Interviewer: The target is the flagellar secretion chaperone FliS: MLGSSRRYAEQYRKLEVSGNVMDADPHRLVALLLSGACERIRLAKACLDQGDLARKGKAIGEACAIVGHLNGSLDHEAGGELAGNLSSLYDYLVQRLTEANLHNDHAALDEALGLLGEIDAAWNAIPAEQRQAAPAVLETAR

The starting minibinder is: MKYENITKKELDEYLDKLEKKVKETKNPEAEEAFYSLADYILELFDKGKISPEILKFKLFIIEFLIYLTQ

The two are predicted to dock like this:
Amino acid sequence: MLGSSRRYAEQYRKLEVSGNVMDADPHRLVALLLSGACERIRLAKACLDQGDLARKGKAIGEACAIVGHLNGSLDHEAGGELAGNLSSLYDYLVQRLTEANLHNDHAALDEALGLLGEIDAAWNAIPAEQRQAAPAVLETAR
Amino acid sequence: MKYENITKKELDEYLDKLEKKVKETKNPEAEEAFYSLADYILELFDKGKISPEILKFKLFIIEFLIYLTQ
């Protein structure tokens, strides 16, 4: 049993994120969550354009759940100010997605998708050979 | 950092500093992400279409990128 940040990554790896995550490494699990949230926001935009408010609301709700999970997995002790800043950004994303859902606000969806996509791009810039050394701020999601 | 009254000169200088750090990573994907983010930040700033709160978040994402890739 790992007595460090790897313990949480092992527990997280056992959860169903995409329906087949038993061997997924911590970096890939976070990447799948970020990509999945972005995909759901894109779906919500398409649904809003089509007037399908039921599917729009479901997609936004799923994106919020994913972002909330990422937020809840942050290690504030290890990450300090970085974890606090990332948590504030995740809180803002959920707020904007909630506002978009309530008001059918396409600009709010665009803003949330842009910010989340930029986080996703930063995450994917980590070279594969450095993923075990990834920052402790994402302890449980590594 | 105080983003509410940041001038274009101050923003340019800050992005120049971050560019140096990104180049030190020697990571082509990080550099590409930086230039995409920085160009968009400058576009929004020049048009007066970025709130201080969003500017703070986008600049933080660049710092996060550097942190992750160094």
């Amino acid at each position: 049993m790992l007595g460090s940040s790897r313990r949480y990554a092992e527990q997280y790896r056992k959860l169903e994120v995409s329906g087949n995550v038993m061997d997924a490494d911590p970096h890939r699990l976070v990447a799948l969550l970020l990509s999945g949230a972005c995909e759901r926001i894109r779906l919500a935009k398409a649904c809003l354009d089509q007037g399908d408010l039921a599917r729009k609301g479901k997609a936004i709700g799923e994106a919020c759940a994913i972002v909330g999970h990422l937020n809840g997995s942050l290690d504030h002790e290890a990450g300090g100010e970085l974890a606090g800043n990332l948590s504030s950004l995740y809180d803002y994303l959920v707020q904007r997605l909630t506002e978009a859902n309530l008001h059918n606000d396409h600009a709010a969806l665009d803003e949330a998708l842009g910010l989340l996509g930029e986080i996703d791009a930063a995450w994917n810039a980590i070279p594969a050979e450095q993923r075990q050394a990834a920052p402790a701020v994402l302890e449980t999601a590594r | 950092m105080k983003y509410e009254n940041i001038t274009k000169k101050e923003l340019d200088e800050y992005l120049d500093k971050l560019e140096k750090k990104v180049k030190e990573t020697k990571n082509p994907e990080a550099e590409e992400a930086f230039y995409s983010l920085a160009d968009y930040i400058l576009e929004l700033f020049d048009k007066g279409k970025i709130s201080p709160e969003i500017l703070k978040f986008k600049l933080f994402i660049i710092e996060f990128l550097i942190y992750l890739t160094q």

Designer: All structures and outcomes here come from a structural model, so they are plausible predictions that no measurement has confirmed.

Interviewer: How does the binder fare with I54W, in its third helix?

Designer: Predicted binding is reduced. The isoleucine rests against the target's Y92 and E111, whereas the tryptophan candidate cannot be placed on FliS with confidence. The large double ring may not fit the space between those residues. I54 stays.

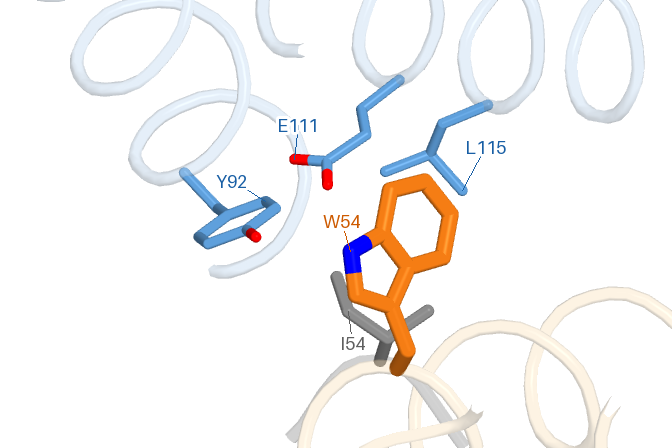
I54W beside target Y92, E111 and L115, with the old side chain gray, the new one orange and target residues blue. Here and below, any dashes link polar atoms that lie close in one sampled model; the text counts only contacts that most of the models share.

Interviewer: What about I61V, further along that helix?

Designer: It is expected to hurt. I61 nestles among the target's L89, E118 and I119, and with valine there is no reliable bound arrangement. Valine keeps the branched shape but is a carbon shorter, which suggests that this largely nonpolar patch needs the reach of isoleucine.

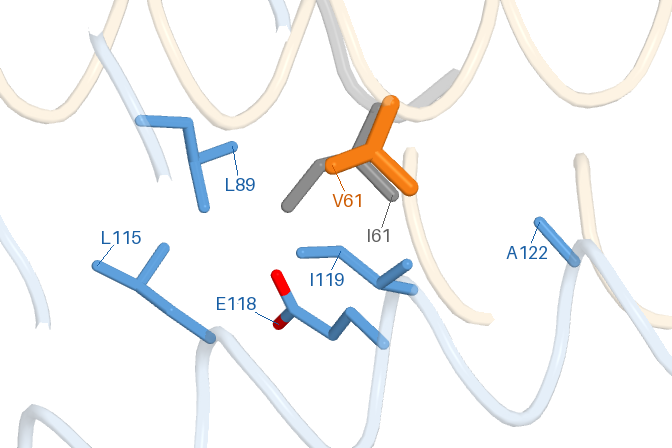
I61V among target L89, L115, E118, I119 and A122.

Interviewer: And L37I, in the binder's second helix?

Designer: Predicted binding is improved, and this candidate becomes the parent, the design on which further substitutions are made. Both side chains lie against target E118, so the contacts don't explain the gain. Isoleucine branches closer to the backbone and may simply fit the local space better.

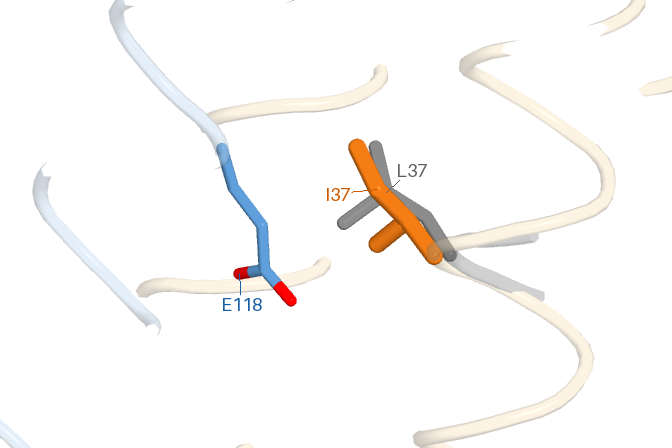
L37I next to target E118.

Interviewer: Suppose N27T, A30S and F60I come together.

Designer: That candidate scores far below the parent. In the parent, loop residue N27 hydrogen-bonds to the backbone of target A125, A30 grazes the same alanine, and F60 in the third helix covers target L82, N85, L86 and L89. The candidate's placement is uncertain. Losing either the amide or the broad ring could matter, but their effects can't be separated.

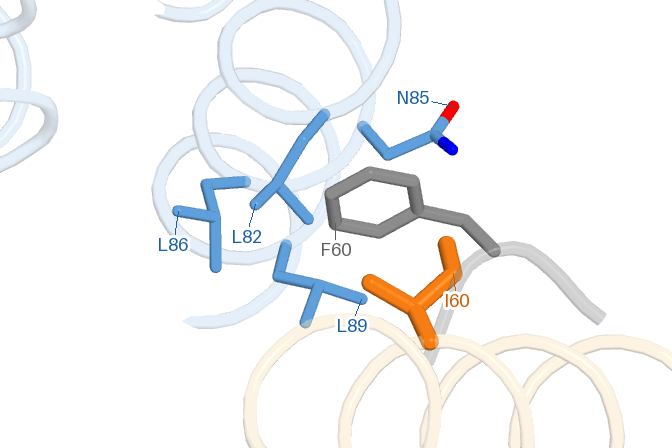
F60I facing target L82, N85, L86 and L89.

Interviewer: What does Y40N do in the second helix?

Designer: It is predicted to be highly advantageous, and it is carried forward. A large aromatic side chain gives way to a small polar one, yet each only brushes the target's E118. The contacts leave a gain of this size unexplained.

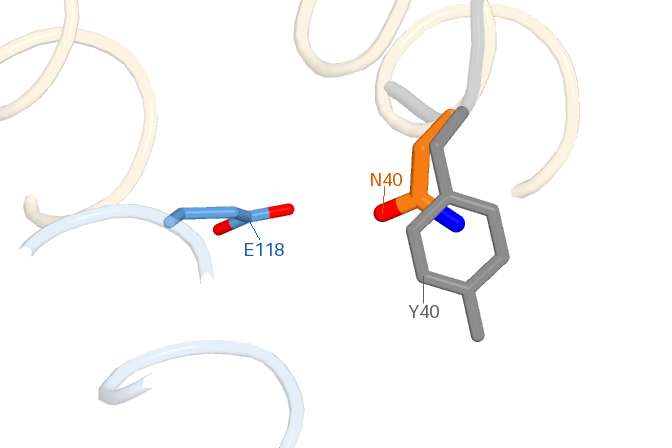
Y40N near target E118.

Interviewer: How about E29Q and A30E in the second helix, with K58R in the third?

Designer: Together they are predicted to be very damaging. The parent's K58 lies against target L115 and forms a salt bridge with E118, while binder E29 and, more lightly, A30 touch target A125. No dependable complex emerges for the candidate. Arginine keeps the positive charge but changes its geometry, and glutamate puts charge where a methyl group was, so several causes are possible.

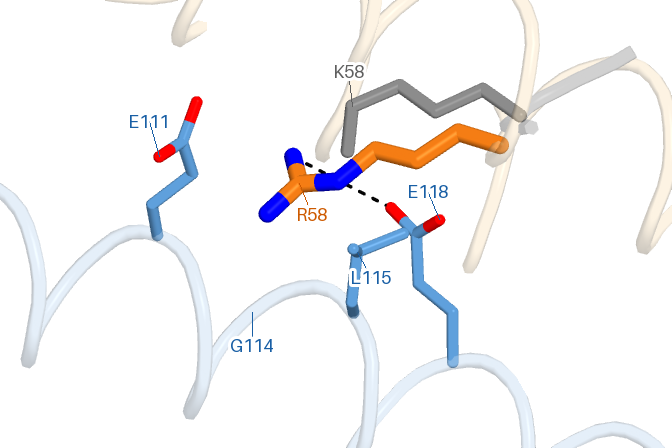
K58R with target E111, G114, L115 and E118.

Interviewer: What happens with E53Y, near the start of the third helix?

Designer: It scores below the parent. Glutamate and tyrosine both lean on the target's Y92, so the ring brings no new partner. Two neighboring aromatic rings can look attractive, but the pairing is not rewarded here, and the contacts don't show why.

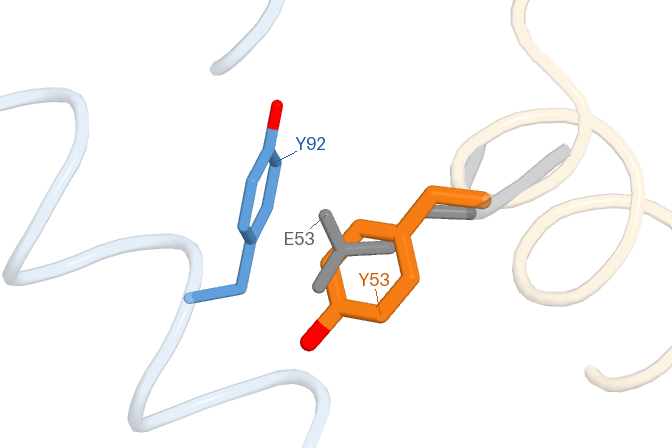
E53Y beside target Y92.

Interviewer: And the combination of A30I, F60I and I61V?

Designer: Predicted binding is sharply reduced, with no trustworthy placement on the target. Binder position 30 gains bulk beside target A125, while F60 and I61, which share target L89 in the parent, both shrink. That may hollow out the nonpolar center of the interface. I61V is unfavorable alone, but the share of the other two is unknown.

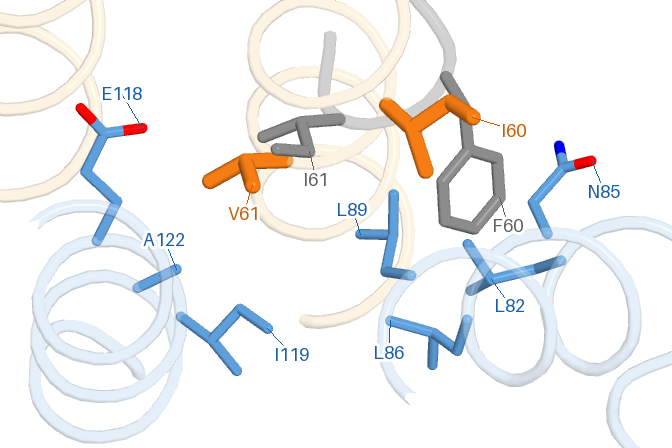
I61V and F60I with target L82, N85, L86, L89, E118 and I119.

Interviewer: What comes of A33V, S51T and F57W?

Designer: This set is expected to help, and all three enter the parent. In the second helix, V33 settles onto target A121, which alanine hardly reaches. In the third, W57 keeps the phenylalanine's contacts with target S88, L89 and Y92 and adds L115. Loop position 51 has no lasting contact either way. Elsewhere, binder I61 gains target L115, and binder F64 gains target W123. Fuller nonpolar packing is a likely reason, though no single substitution can take the credit.

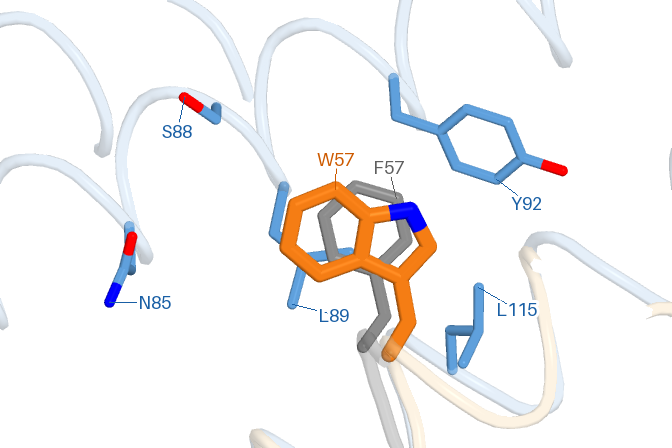
F57W against target N85, S88, L89, Y92 and L115.

Interviewer: What if that tryptophan then changes, as W57Y?

Designer: Predicted binding is essentially unchanged. Tyrosine still covers target S88, L89 and Y92 but gives up L115, so that particular contact seems dispensable as long as an aromatic ring fills the site. The parent keeps W57.

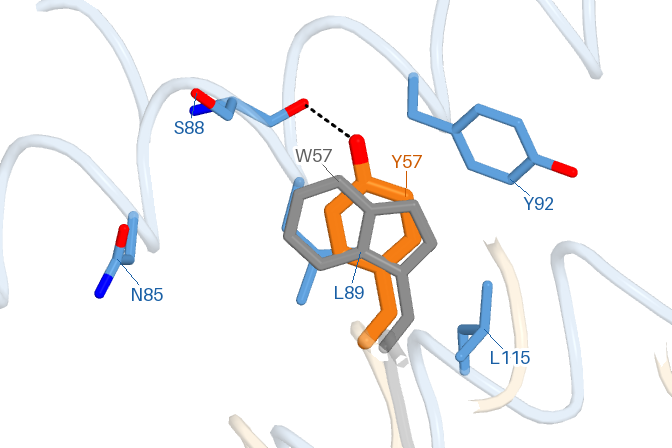
W57Y against target N85, S88, L89, Y92 and L115.

Interviewer: How does E29I do, early in the second helix?

Designer: It is predicted to be tolerated, without a gain, so E29 remains. Isoleucine rests on target A125 just as glutamate does, which suggests that this contact does not depend on a negative charge.

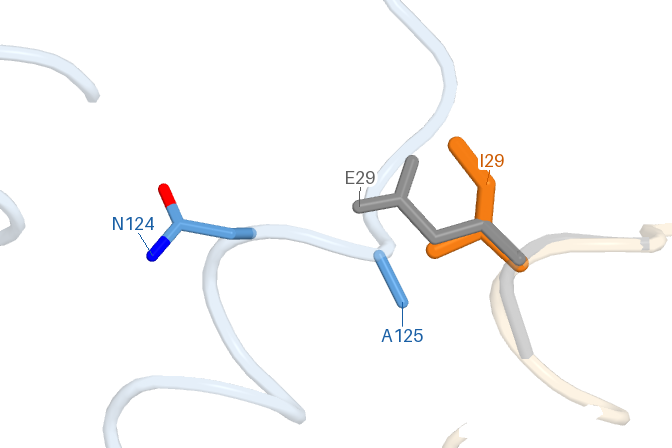
E29I beside target N124 and A125.

Interviewer: And F64W, in the third helix?

Designer: It scores about level with the parent and is not adopted. Tryptophan keeps target L86 and W123, trades L82 for I119 and A122, and hydrogen-bonds to target Q11, as phenylalanine cannot. Meanwhile, binder F60 loses target L82 and binder I61 loses target L115. The gains and losses may cancel, a reason to look at the neighbors whenever a side chain grows.

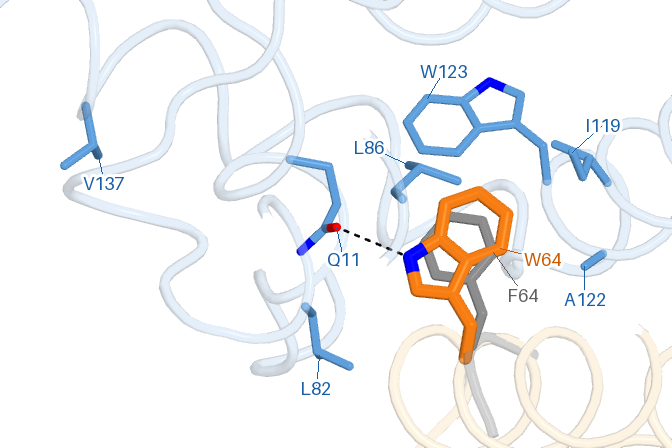
F64W among target Q11, L82, L86, I119, A122 and W123.

Interviewer: Back at binder position 29, what does E29L do?

Designer: The substitution is predicted to be harmless, but no better than the parent. Leucine also lies on target A125. With glutamate, isoleucine and leucine faring alike, a more hydrophobic side chain appears to offer little here.

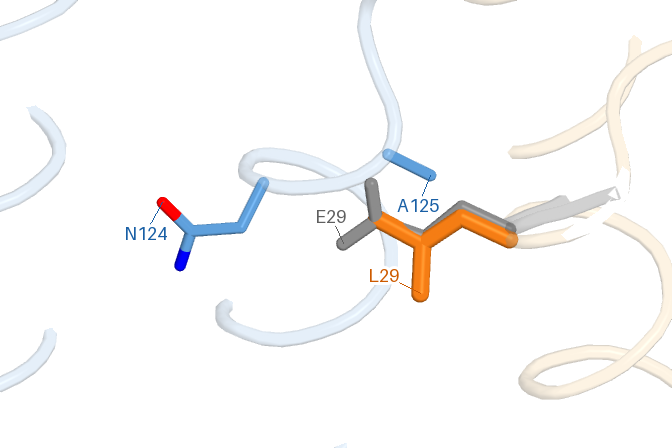
E29L beside target N124 and A125.

Interviewer: Take V33M, W57Q and I61L together. What is the result?

Designer: They are predicted to be very harmful, and the bound arrangement becomes uncertain. In the parent, V33 meets target A121, while W57 and I61 both press on target L89 and L115. Glutamine replaces a broad ring with a polar amide, leucine moves a branch point, and methionine lengthens a compact side chain. Any of these could disturb the fit.

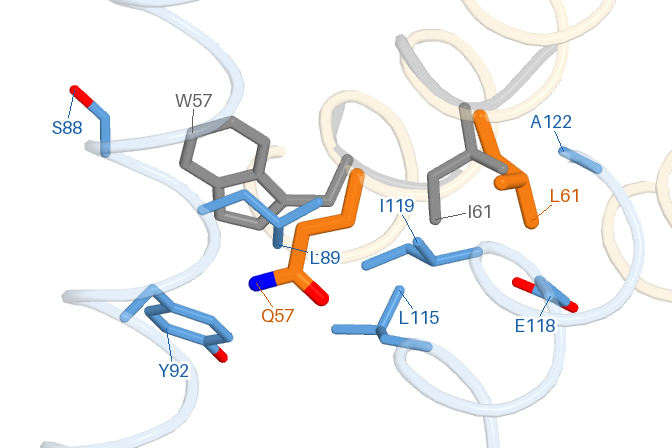
I61L and W57Q laid onto the parent's pose, with target S88, L89, Y92, L115, E118 and I119.

Interviewer: What about T69N, at the binder's C-terminal end?

Designer: Predicted binding stays about the same. Threonine sits against target A125, whereas asparagine only skims A125, I126 and P127. Exchanging a firmer contact for glancing ones seems to matter little at this end of the helix, and T69 is retained.

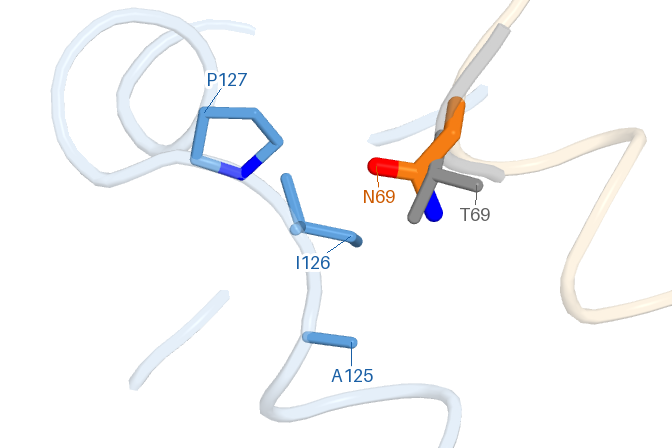
T69N near target A125, I126 and P127.

Interviewer: How does E53Q compare with the parent?

Designer: It is expected to make no real difference, so E53 stays. Glutamine has nearly the shape of glutamate and keeps the contact with target Y92. The charge is therefore probably not what matters at this position.

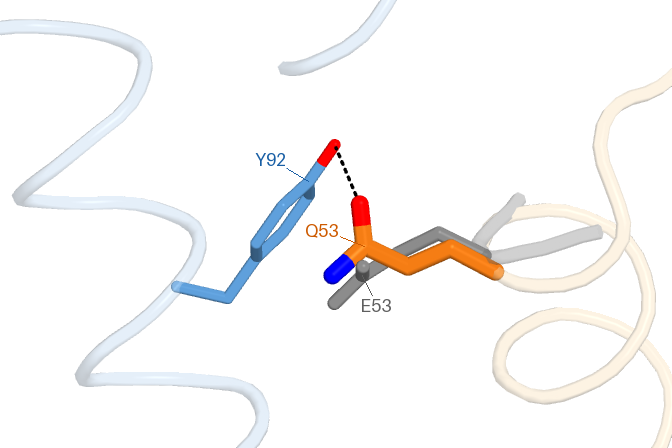
E53Q beside target Y92.

Interviewer: And V33L with I54M and F64I?

Designer: That candidate scores below the parent. L33 reaches target A122 as well as A121. M54 keeps target E111 but leaves Y92 for L115. I64 makes only faint contact with target L82 and L86 and no longer meets W123. The thinner packing at position 64 is a plausible cause, although the other substitutions may contribute.

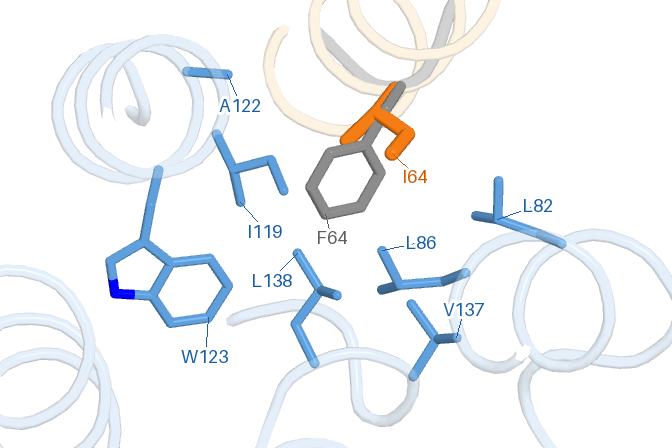
F64I among target L82, L86, I119, A122 and W123.

Interviewer: What is the outcome for E53V?

Designer: Valine is predicted to be tolerated, with no advantage that would displace the parent. It too rests on target Y92. Position 53 thus accepts charged, neutral polar and small nonpolar side chains, which hints that bulk may be the difficulty with tyrosine.

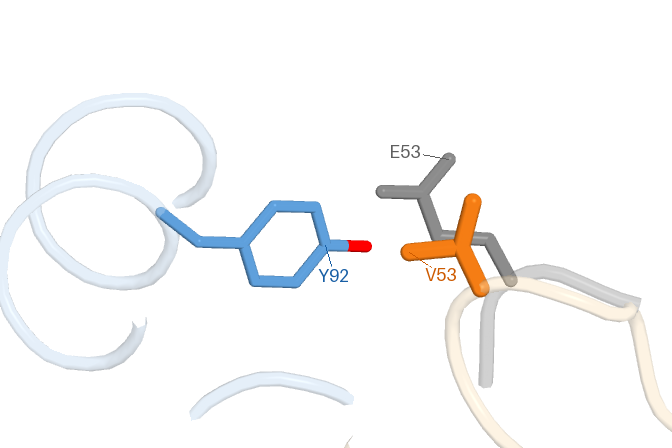
E53V beside target Y92.

Interviewer: How do A30L, I37M and E53D fare as a set?

Designer: Predicted binding is greatly reduced. L30 still only grazes target A125 and M37 still lies on target E118, but the shorter D53 nearly loses target Y92. Binder N27 and T69 pick up the target's loop residues P127 and I126, respectively. However, binder I61, F64 and L68 lose target L115, W123 and A122, in that order. The binder may be shifting toward the loop at the expense of its central packing, though which substitution drives this is unclear.

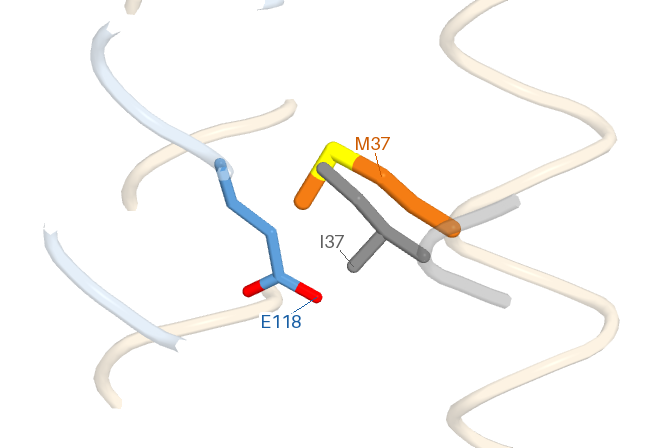
I37M next to target E118.

Interviewer: Which design comes out best overall?

Designer: The one carrying A33V, L37I, Y40N, S51T and F57W. It scores far above the starting design, and its interface is predicted with confidence.

Its sequence is: MKYENITKKELDEYLDKLEKKVKETKNPEAEEVFYSIADNILELFDKGKITPEILKWKLFIIEFLIYLTQ

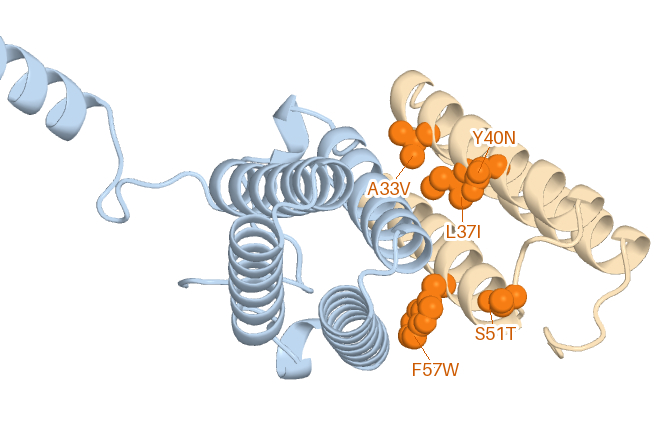
The whole final complex, with the target pale blue, the binder pale orange and the side chains that differ from the start as orange spheres.

Interviewer: So what does this target want from a binder?

Designer: The predictions favor a third helix with a broad nonpolar face, built from I54, W57, F60, I61, F64, L65 and L68. It covers the target's helical surface around L82, L86, L89, Y92, L115, I119, A122 and W123. Aromatic rings suit this face: tryptophan or tyrosine at 57, phenylalanine or tryptophan at 64, and phenylalanine at 60, although that position is varied only in combinations. Isoleucine is preferred to tryptophan at 54 and to valine at 61.

On the binder's second helix, the predictions favor isoleucine over leucine at 37 and, strongly, asparagine over tyrosine at 40, with valine at 33 as part of a helpful set. The best design also keeps the salt bridge from K58 to target E118 and the hydrogen bond from N27 to the backbone of target A125, though neither is examined alone. Binder positions 29 and 69 accept the alternatives tried, and 53 takes glutamate, glutamine or valine.

The predictions argue against tyrosine at 53 and against shortening I61. They also disfavor every combination that removes a ring from 57, 60 or 64 or enlarges A30, so the safer course is to keep those rings and leave position 30 small.